Mutating a nanobody against a glyoxalase family protein

The target was a member of the glyoxalase/bleomycin resistance protein/dioxygenase family. Its site consisted mainly of strands and loops, where many acidic side chains lay among a few basic and hydrophobic ones.

Target sequence: MAGIVFFQTVALDRMVDFYTERLDASVWLEQTGCTILRHENLLLGFCGGDTPETEGMITLFYDDRSGVDEMYDRLEDRAHGSPAVNEEYDIYQFFADDPEGRTLEFQTFLHPIDPY

Starting nanobody: EVQLVESGGGVVQPGGSLRLSCAASGFVFKKEFMYWYRQAAGIERELIASIYNDEDTLYVDSVKGRFTISRDNSENTMYLQMNSLRAEDTGLYYCAKKPVRDKDPNHRGSWREMVWGQGTLVTVSS

Predicted starting complex, target first:
Amino acid sequence: MAGIVFFQTVALDRMVDFYTERLDASVWLEQTGCTILRHENLLLGFCGGDTPETEGMITLFYDDRSGVDEMYDRLEDRAHGSPAVNEEYDIYQFFADDPEGRTLEFQTFLHPIDPY
Amino acid sequence: EVQLVESGGGVVQPGGSLRLSCAASGFVFKKEFMYWYRQAAGIERELIASIYNDEDTLYVDSVKGRFTISRDNSENTMYLQMNSLRAEDTGLYYCAKKPVRDKDPNHRGSWREMVWGQGTLVTVSS
């Protein structure tokens, strides 16, 4: 069982291209006016509309710092700074924006987490 | 410390043109998405265009083909060229950006507060 999170976009094809090319997501399902992308266990849907829904934050997390660093190398041109430790949450993270300015976070936990 | 200052608003006839400017300071301008919003009376602010660079420029349908967003990173300035203006384009026009997240250790709690300019009024009337 899984969930899908949907966002409205004014640039559906550009969103699909970005997430598949830069974040290694894949097209999971196409529907009339919508495309649902998959990255591991995350299902992320975009639907065409009149205005973009850009509030909120999409967080991807990785097994270790090297996974975060690899994503930074791929997204450096859009990153809001290099990866750094956030001591409050005990994570190693950086931020970037997608082509509509939707906030993305890329992180790893520096503390134990339960299996998921 | 972050400041966004709009200018260039005014009164114009239908079919006319205006060019808005947003002067920015207090952050690394070239590394930020910049936005134009507008607000008509009695309505929430609505996004109309965004820009990061030439390839990442987006418009809502109501302004496509009529408005052009641009930026000059050497001048720390964003622009909105508005052509073929209509009565429904009347409103306050704001430039905006998302807050700087790399300097805030609790950035998840403060990231949702957009930084706004003061707005510049555009009136399209005969």
């Amino acid at each position: 069982m899984a969930g899908i999170v949907f966002f409205q976009t004014v640039a559906l094809d550009r969103m699909v291209d970005f997430y598949t090319e830069r974040l290694d997501a894949s097209v999971w399902l196409e529907q009339t006016g919508c495309t649902i992308l998959r990255h591991e266990n995350l299902l992320l849907g975009f639907c065409g509309g009149d205005t973009p829904e850009t509030e909120g934050m999409i967080t991807l997390f990785y097994d270790d710092r090297s996974g975060v660093d690899e994503m930074y190398d791929r997204l450096e041109d859009r990153a809001h700074g290099s990866p750094a430790v956030n001591e409050e949450y005990d994570i190693y993270q950086f931020f970037a924006d997608d082509p509509e300015g939707r906030t993305l976070e890329f992180q790893t936990f520096l503390h134990p987490i339960d299996p998921y | 410390e972050v400041q966004l200052v709009e200018s260039g608003g005014g009164v114009v006839q239908p079919g006319g043109s205006l060019r808005l400017s947003c002067a920015a300071s207090g952050f690394v301008f070239k590394k930020e998405f910049m936005y134009w919003y507008r607000q008509a009376a009695g309505i929430e602010r609505e996004l109309i265009a965004s820009i990061y660079n030439d390839e990442d420029t987006l418009y809502v349908d109501s302004v496509k083909g009529r408005f052009t967003i641009s930026r000059d990173n050497s001048e720390n300035t964003m622009y909105l060229q508005m052509n073929s203006l209509r009565a429904e384009d009347t409103g306050l026009y704001y430039c905006a950006k998302k807050p700087v997240r790399d300097k805030d250790p609790n950035h998840r709690g403060s990231w949702r507060e957009m930084v706004w300019g003061q707005g510049t009024l555009v009136t399209v009337s005969s």

Every structure and binding effect described here was predicted, not measured. Residues are numbered sequentially along each chain, without an antibody numbering scheme. Each round mutated the working design, the best nanobody so far, within its binding loops, CDR1 to CDR3.

Round 1 changed Pro105 to Tyr in CDR3, where the proline's backbone had hydrogen-bonded to target Asn86. The mutation probably improved binding, by prediction, and was kept. The tyrosine only grazed target Phe95, while the backbone of binder Lys103 took over the Asn86 bond. Removing proline's constraint may have let the loop resettle.

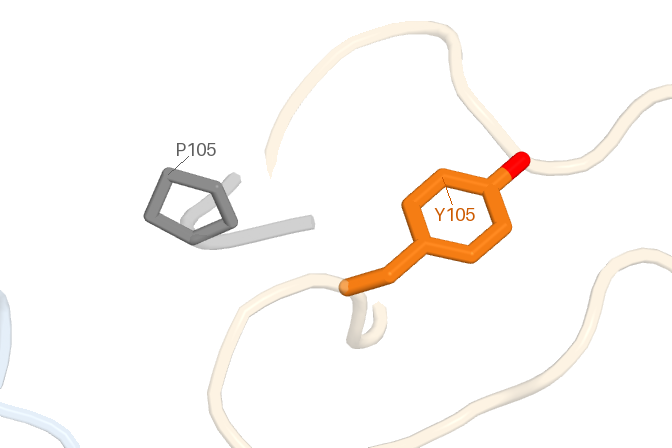
Pro105 to Tyr, with the old binder laid onto the new pose: old side chain gray, new orange, and no target residue (otherwise blue) near enough to draw. Each close-up shows one of several predicted models, with close polar atoms joined by dashes; a bond that most other predictions lack is treated as absent in the text.

Round 2 changed Arg108 to Phe, replacing a CDR3 residue that rested against target Tyr89. The result was a predicted improvement in binding, and it was carried forward. The phenylalanine hardly reached Tyr89, so the contacts did not explain the gain.

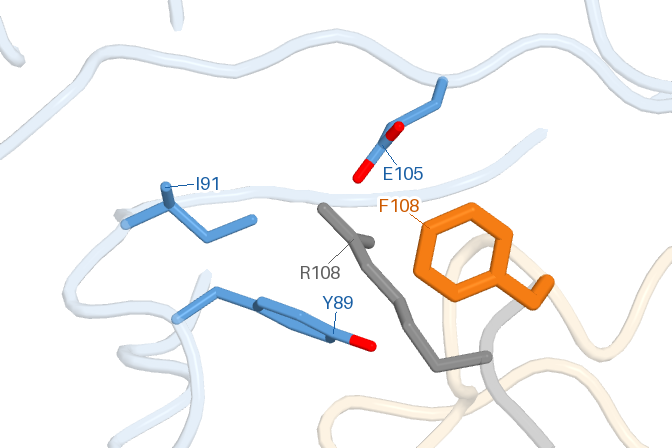
Arg108 to Phe, with target Tyr89, Ile91 and Glu105.

Round 3 changed Tyr52 to Glu in CDR2, where the ring lightly touched target Asp77 and Arg78. For predicted binding, this was highly detrimental, and it was dropped. The nanobody could no longer be placed reliably, perhaps because an acid had replaced a ring beside an acidic target residue.

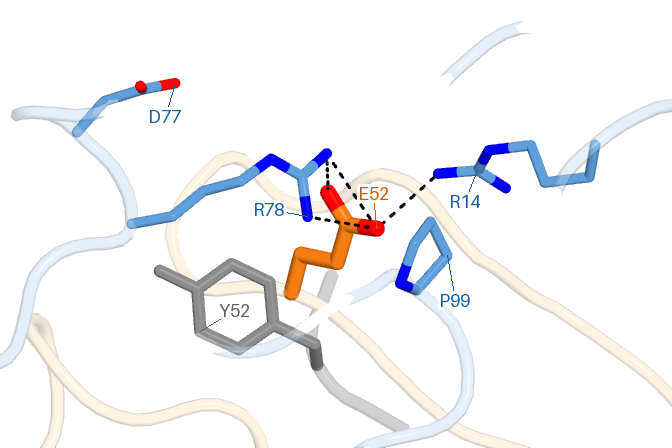
Tyr52 to Glu, with target Asp77 and Arg78.

Round 4 changed Asp56 to Phe. This CDR2 aspartate formed salt bridges with target Arg14 and Arg78 and lay against target Pro99. The variant was predicted to be a far weaker binder than the working design and was discarded. No dependable binding arrangement emerged, probably because a neutral ring could not balance the two arginines.

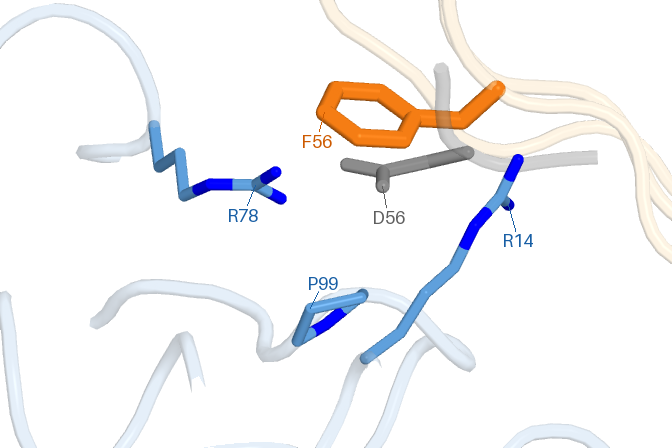
Asp56 to Phe, with target Arg14, Arg78 and Pro99.

Round 5 changed Asp104 to Tyr, at a CDR3 position that brushed target Asn86. The mutation improved predicted binding and was kept. The tyrosine found no stable partner, but binder Lys103 now met target Asn86, and binder Tyr105 met target Met57. The benefit may have come indirectly, through loop shape or reduced negative charge.

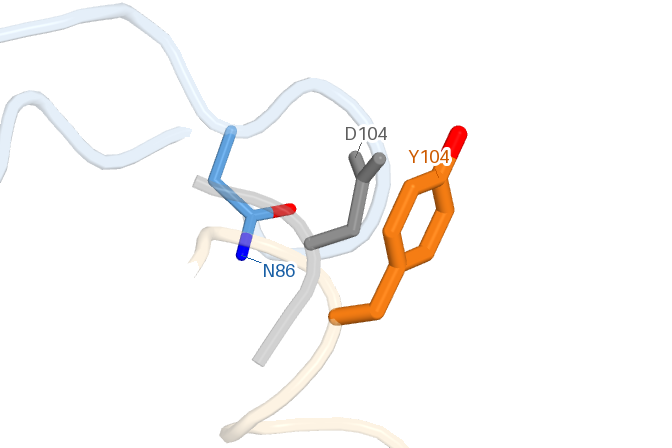
Asp104 to Tyr, with target Asn86.

Round 6 changed Arg101 to Asn in CDR3. The arginine hydrogen-bonded to target His80 and Thr103, lay against target His80 and Phe95, and formed a salt bridge with target Asp97. What followed was a steep decline in predicted binding, so arginine stayed. The complex became uncertain; asparagine presumably lacked the reach and charge to serve those partners.

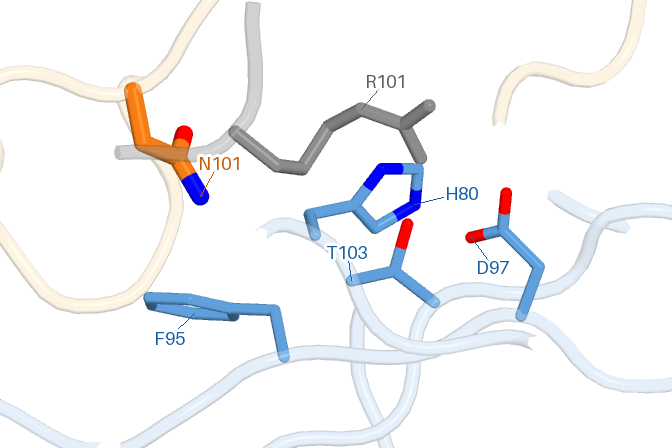
Arg101 to Asn, with target His80, Phe95, Asp97 and Thr103.

Round 7 changed Lys98 to Arg in CDR3, where lysine hydrogen-bonded to the backbone of target Thr54 and Gly101. For modelled binding, the swap was very detrimental, and it was rejected. Arginine kept only the Thr54 bond. Despite the equal charge, its broader tip may have fitted less well.

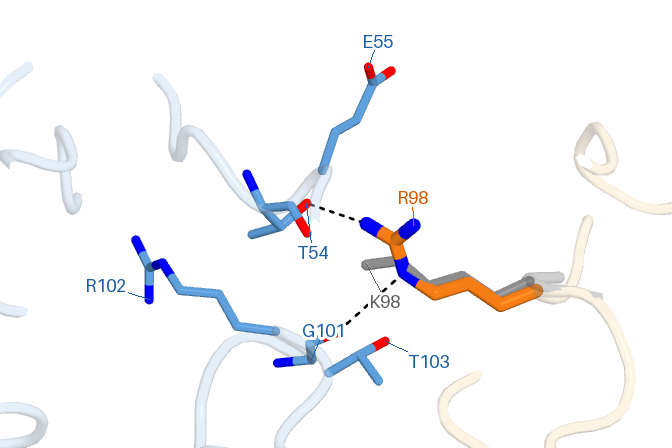
Lys98 to Arg, with target Thr54, Gly101 and Thr103.

Round 8 combined Arg101 to Asp, His107 to Asn and Phe108 to Arg. Arg101 held its network around target Asp97, His107 leaned on target Glu88 and Tyr89, and Phe108 had no lasting contact. The variant was a far weaker predicted binder than the working design and was set aside. It had no reliable placement. Repulsion between the new aspartate and target Asp97 was plausible, though this round isolated no single mutation.

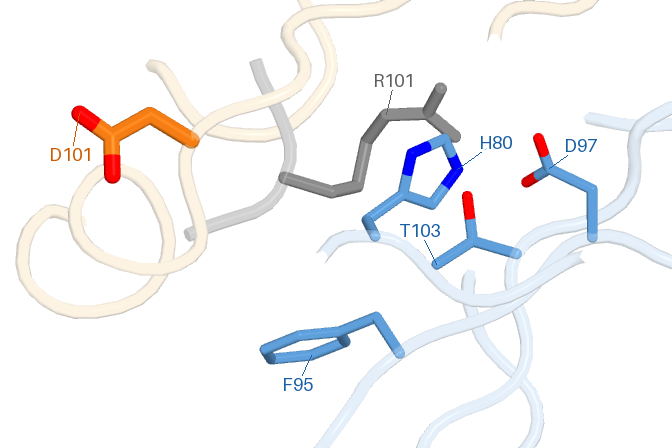
Arg101 to Asp, with target His80, Phe95, Asp97 and Thr103.

Round 9 combined Asn106 to Arg with the same His107 to Asn and Phe108 to Arg. Asn106 had hydrogen-bonded to target Asn86, Gln93 and Glu105 and touched target Tyr89. Together the mutations improved predicted binding, and all were kept.

Arg106 formed a salt bridge with target Glu105, hydrogen-bonded to target Gln107 and lay against target Met57 and Tyr89, much as binder Arg108 had in the starting design. Asn107 hydrogen-bonded to target Asn86 and Glu88, while the restored Arg108 had no steady partner. A long, positive side chain seemed to suit this partly hydrophobic, partly acidic patch, but the credit belonged to the set.

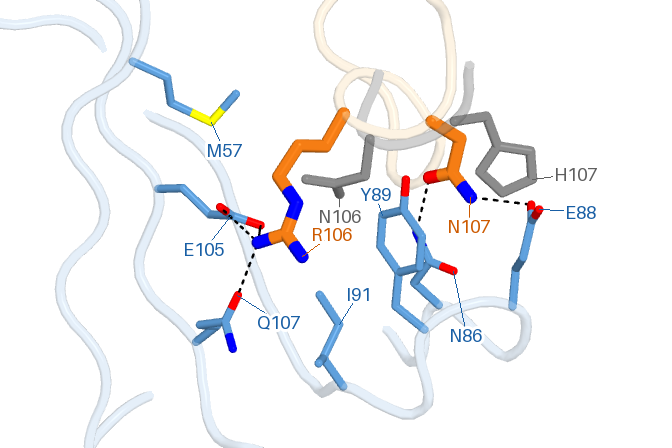
Asn106 to Arg and His107 to Asn, with target Met57, Asn86, Glu88, Tyr89 and Glu105.

Round 10 changed Lys103 to Glu in CDR3. The lysine formed a salt bridge with target Glu87, touched target Ala84 and made hydrogen bonds with target Val85, Asn86 and Gln93. The reversal brought a large decline in predicted binding and was dropped. Glutamate held none of those contacts and the nanobody shifted, probably reflecting repulsion from Glu87.

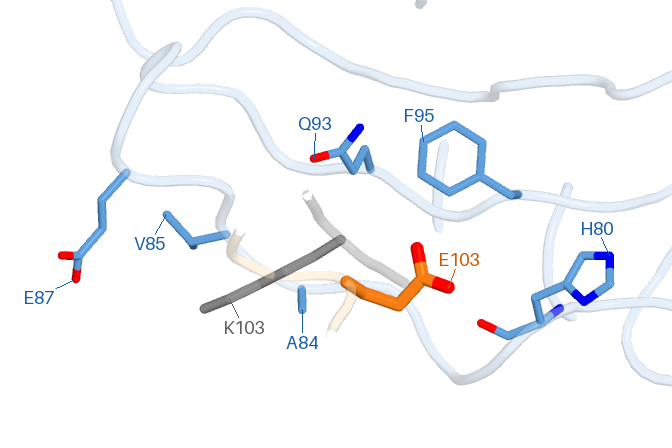
Lys103 to Glu, with target Ala84, Val85, Glu87 and Gln93.

Round 11 paired Tyr52 to Phe with Leu58 to Ile in CDR2. The tyrosine by then hydrogen-bonded to the backbone of target Asp77, and the leucine touched target Val10 and Pro52. For predicted binding, the pair was beneficial, and both were kept. Phe52 rested on target Arg78, and Ile58 on target Val10 and Glu100. The hydroxyl appeared dispensable, and better packing at either position may have helped.

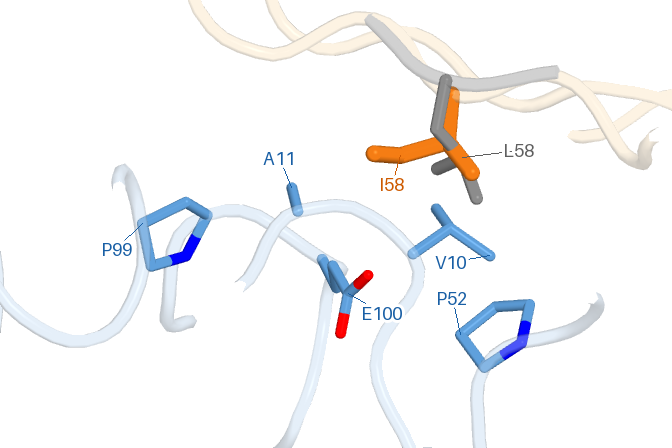
Leu58 to Ile, with target Val10, Pro52 and Glu100.

Round 12 tried Lys98 to Arg in this new background, where lysine still bonded to the backbone of target Thr54 and Gly101. The variant was a weaker predicted binder than the working design, so lysine remained. This time arginine kept both bonds and added another to Thr54, so its own contacts did not explain the loss.

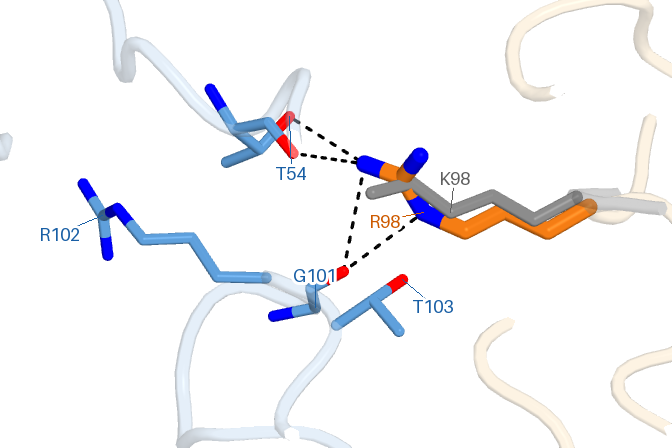
Lys98 to Arg, with target Thr54, Gly101 and Arg102.

Round 13 paired Arg101 to Ile with Asn107 to His. Arg101 had its usual partners, and Asn107 bonded to target Asn86 and Glu88. The pair greatly impaired predicted binding and was rejected. Isoleucine still touched target His80 and Phe95 but made no polar bonds, while histidine bonded to target Glu88 and Tyr89. Packing alone seemed insufficient at position 101, although the histidine could have contributed.

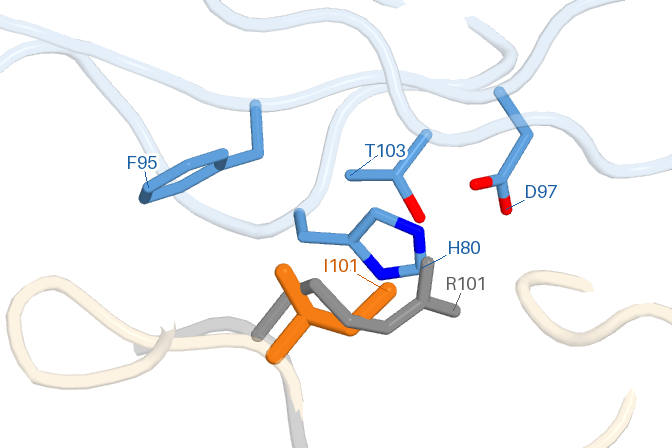
Arg101 to Ile, with target His80, Phe95, Asp97 and Thr103.

Round 14 paired Phe33 to Leu in CDR1 with Asp102 to Gly in CDR3. The ring lay along target Asp97 through Gly101, and the aspartate grazed target Phe95. The result was a decline in computed binding, and neither was kept. Leucine only skimmed that stretch, and glycine remained at the edge of Phe95. Lost packing, a looser loop, or both may have been responsible.

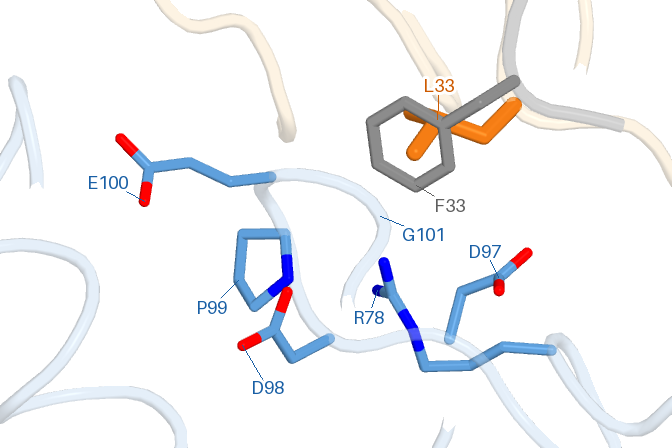
Phe33 to Leu, with target Arg78 and Asp97 through Gly101.

Round 15 made Arg101 to Asp alone, replacing the partner of target His80, Phe95, Asp97 and Thr103. For predicted binding, it was severely detrimental, and it was discarded. Aspartate made no lasting contact, probably being too short and repelled by Asp97. This mutation could therefore have accounted for round 8.

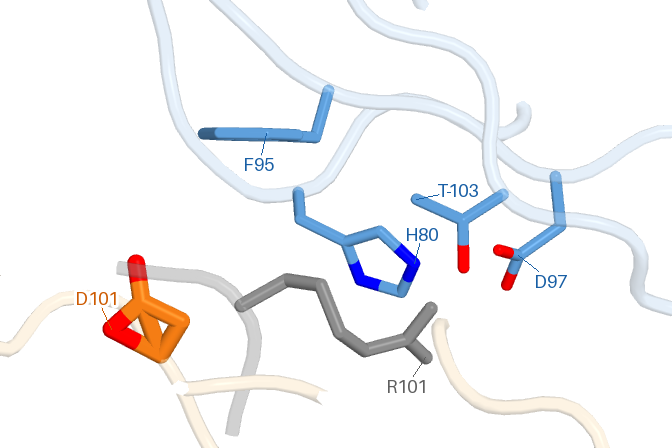
Arg101 to Asp, with target His80, Phe95, Asp97 and Thr103.

Round 16 combined Tyr35 to Arg in CDR1, Glu55 to Trp in CDR2 and Asn107 to Tyr. Tyr35 brushed target Glu100 and Gly101, binder Glu55 formed a salt bridge with target Arg14, and Asn107 bonded to target Asn86 and Glu88. The variant was a weaker predicted binder than the working design and was dropped. Arg35 bonded to the backbone of target Gly101, but Trp55 scarcely met Arg14, and Tyr107 packed without hydrogen bonds. The lost polar contacts may have outweighed the new one.

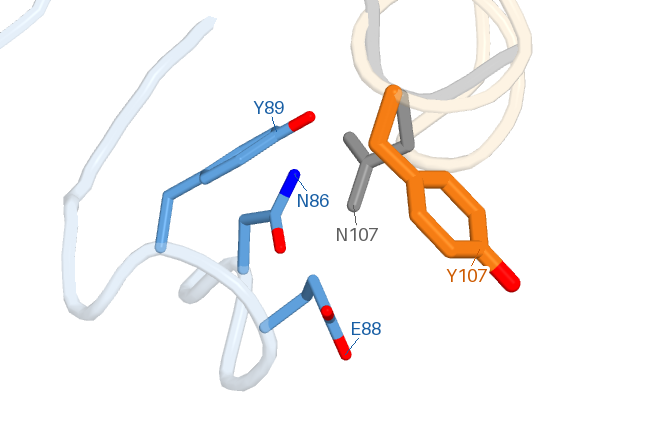
Asn107 to Tyr, with target Asn86, Glu88 and Tyr89.

Round 17 changed Asp102 to Met, where aspartate had only grazed target Phe95. The mutation sharply impaired predicted binding and was rejected. Methionine just reached target Ala84, and binder Lys31 lost contact with target Asp77 and Ala79. The local contacts explained little; aspartate may have supported the loop's shape.

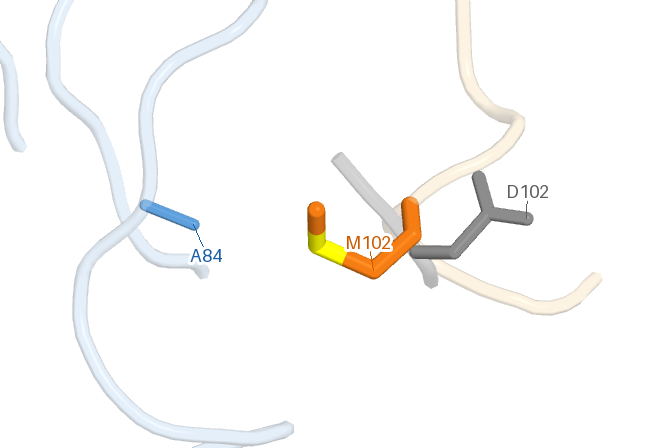
Asp102 to Met, with target Ala84.

Round 18 combined Arg101 to His, Trp111 to Glu and Arg112 to Asn in CDR3. Arg101 held its network, Trp111 covered target Gly56 and Met57, and Arg112 formed a salt bridge with target Glu55. The outcome was a large decline in predicted binding, and none was kept. No replacement held a steady contact, suggesting a combined cost of lost packing and charge pairing.

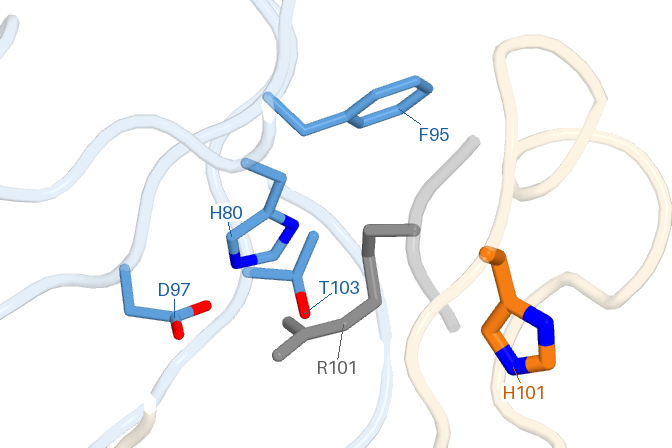
Arg101 to His, with target His80, Phe95, Asp97 and Thr103.

The best design overall came from round 11, with a confidently modelled interface and far better predicted binding than the start. It carried Tyr52 to Phe, Leu58 to Ile, Asp104 to Tyr, Pro105 to Tyr, Asn106 to Arg and His107 to Asn, with position 108 back at arginine.

Final nanobody: EVQLVESGGGVVQPGGSLRLSCAASGFVFKKEFMYWYRQAAGIERELIASIFNDEDTIYVDSVKGRFTISRDNSENTMYLQMNSLRAEDTGLYYCAKKPVRDKYYRNRGSWREMVWGQGTLVTVSS

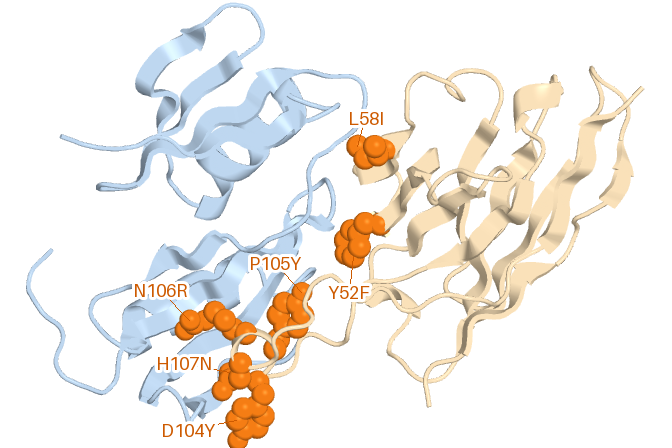
The final complex, target pale blue and binder pale orange, with side chains that differ from the start as orange spheres.

The predictions favored a binder that met this target's acids with long, positive CDR3 side chains: Arg101 at target Asp97, Lys103 at target Glu87 and, on evidence from combined mutations, Arg106 at target Glu105 and Arg112 at target Glu55. Target Arg14 and Arg78 called for the opposite charge, supplied by binder Asp56 with help from binder Glu55. Around these pairs, the favored binder had tyrosines at 104 and 105 and, less firmly established, rings at 33, 52 and 111, isoleucine at 58 and a hydrogen-bonding asparagine at 107.

The predictions disfavored removing or reversing the charges at binder positions 56, 101 and 103, placing an acid at 52, and trading salt bridges for hydrophobic bulk. They also favored leaving Lys98 and Asp102 alone, even though arginine looked a conservative replacement for the first and the second hardly met the target.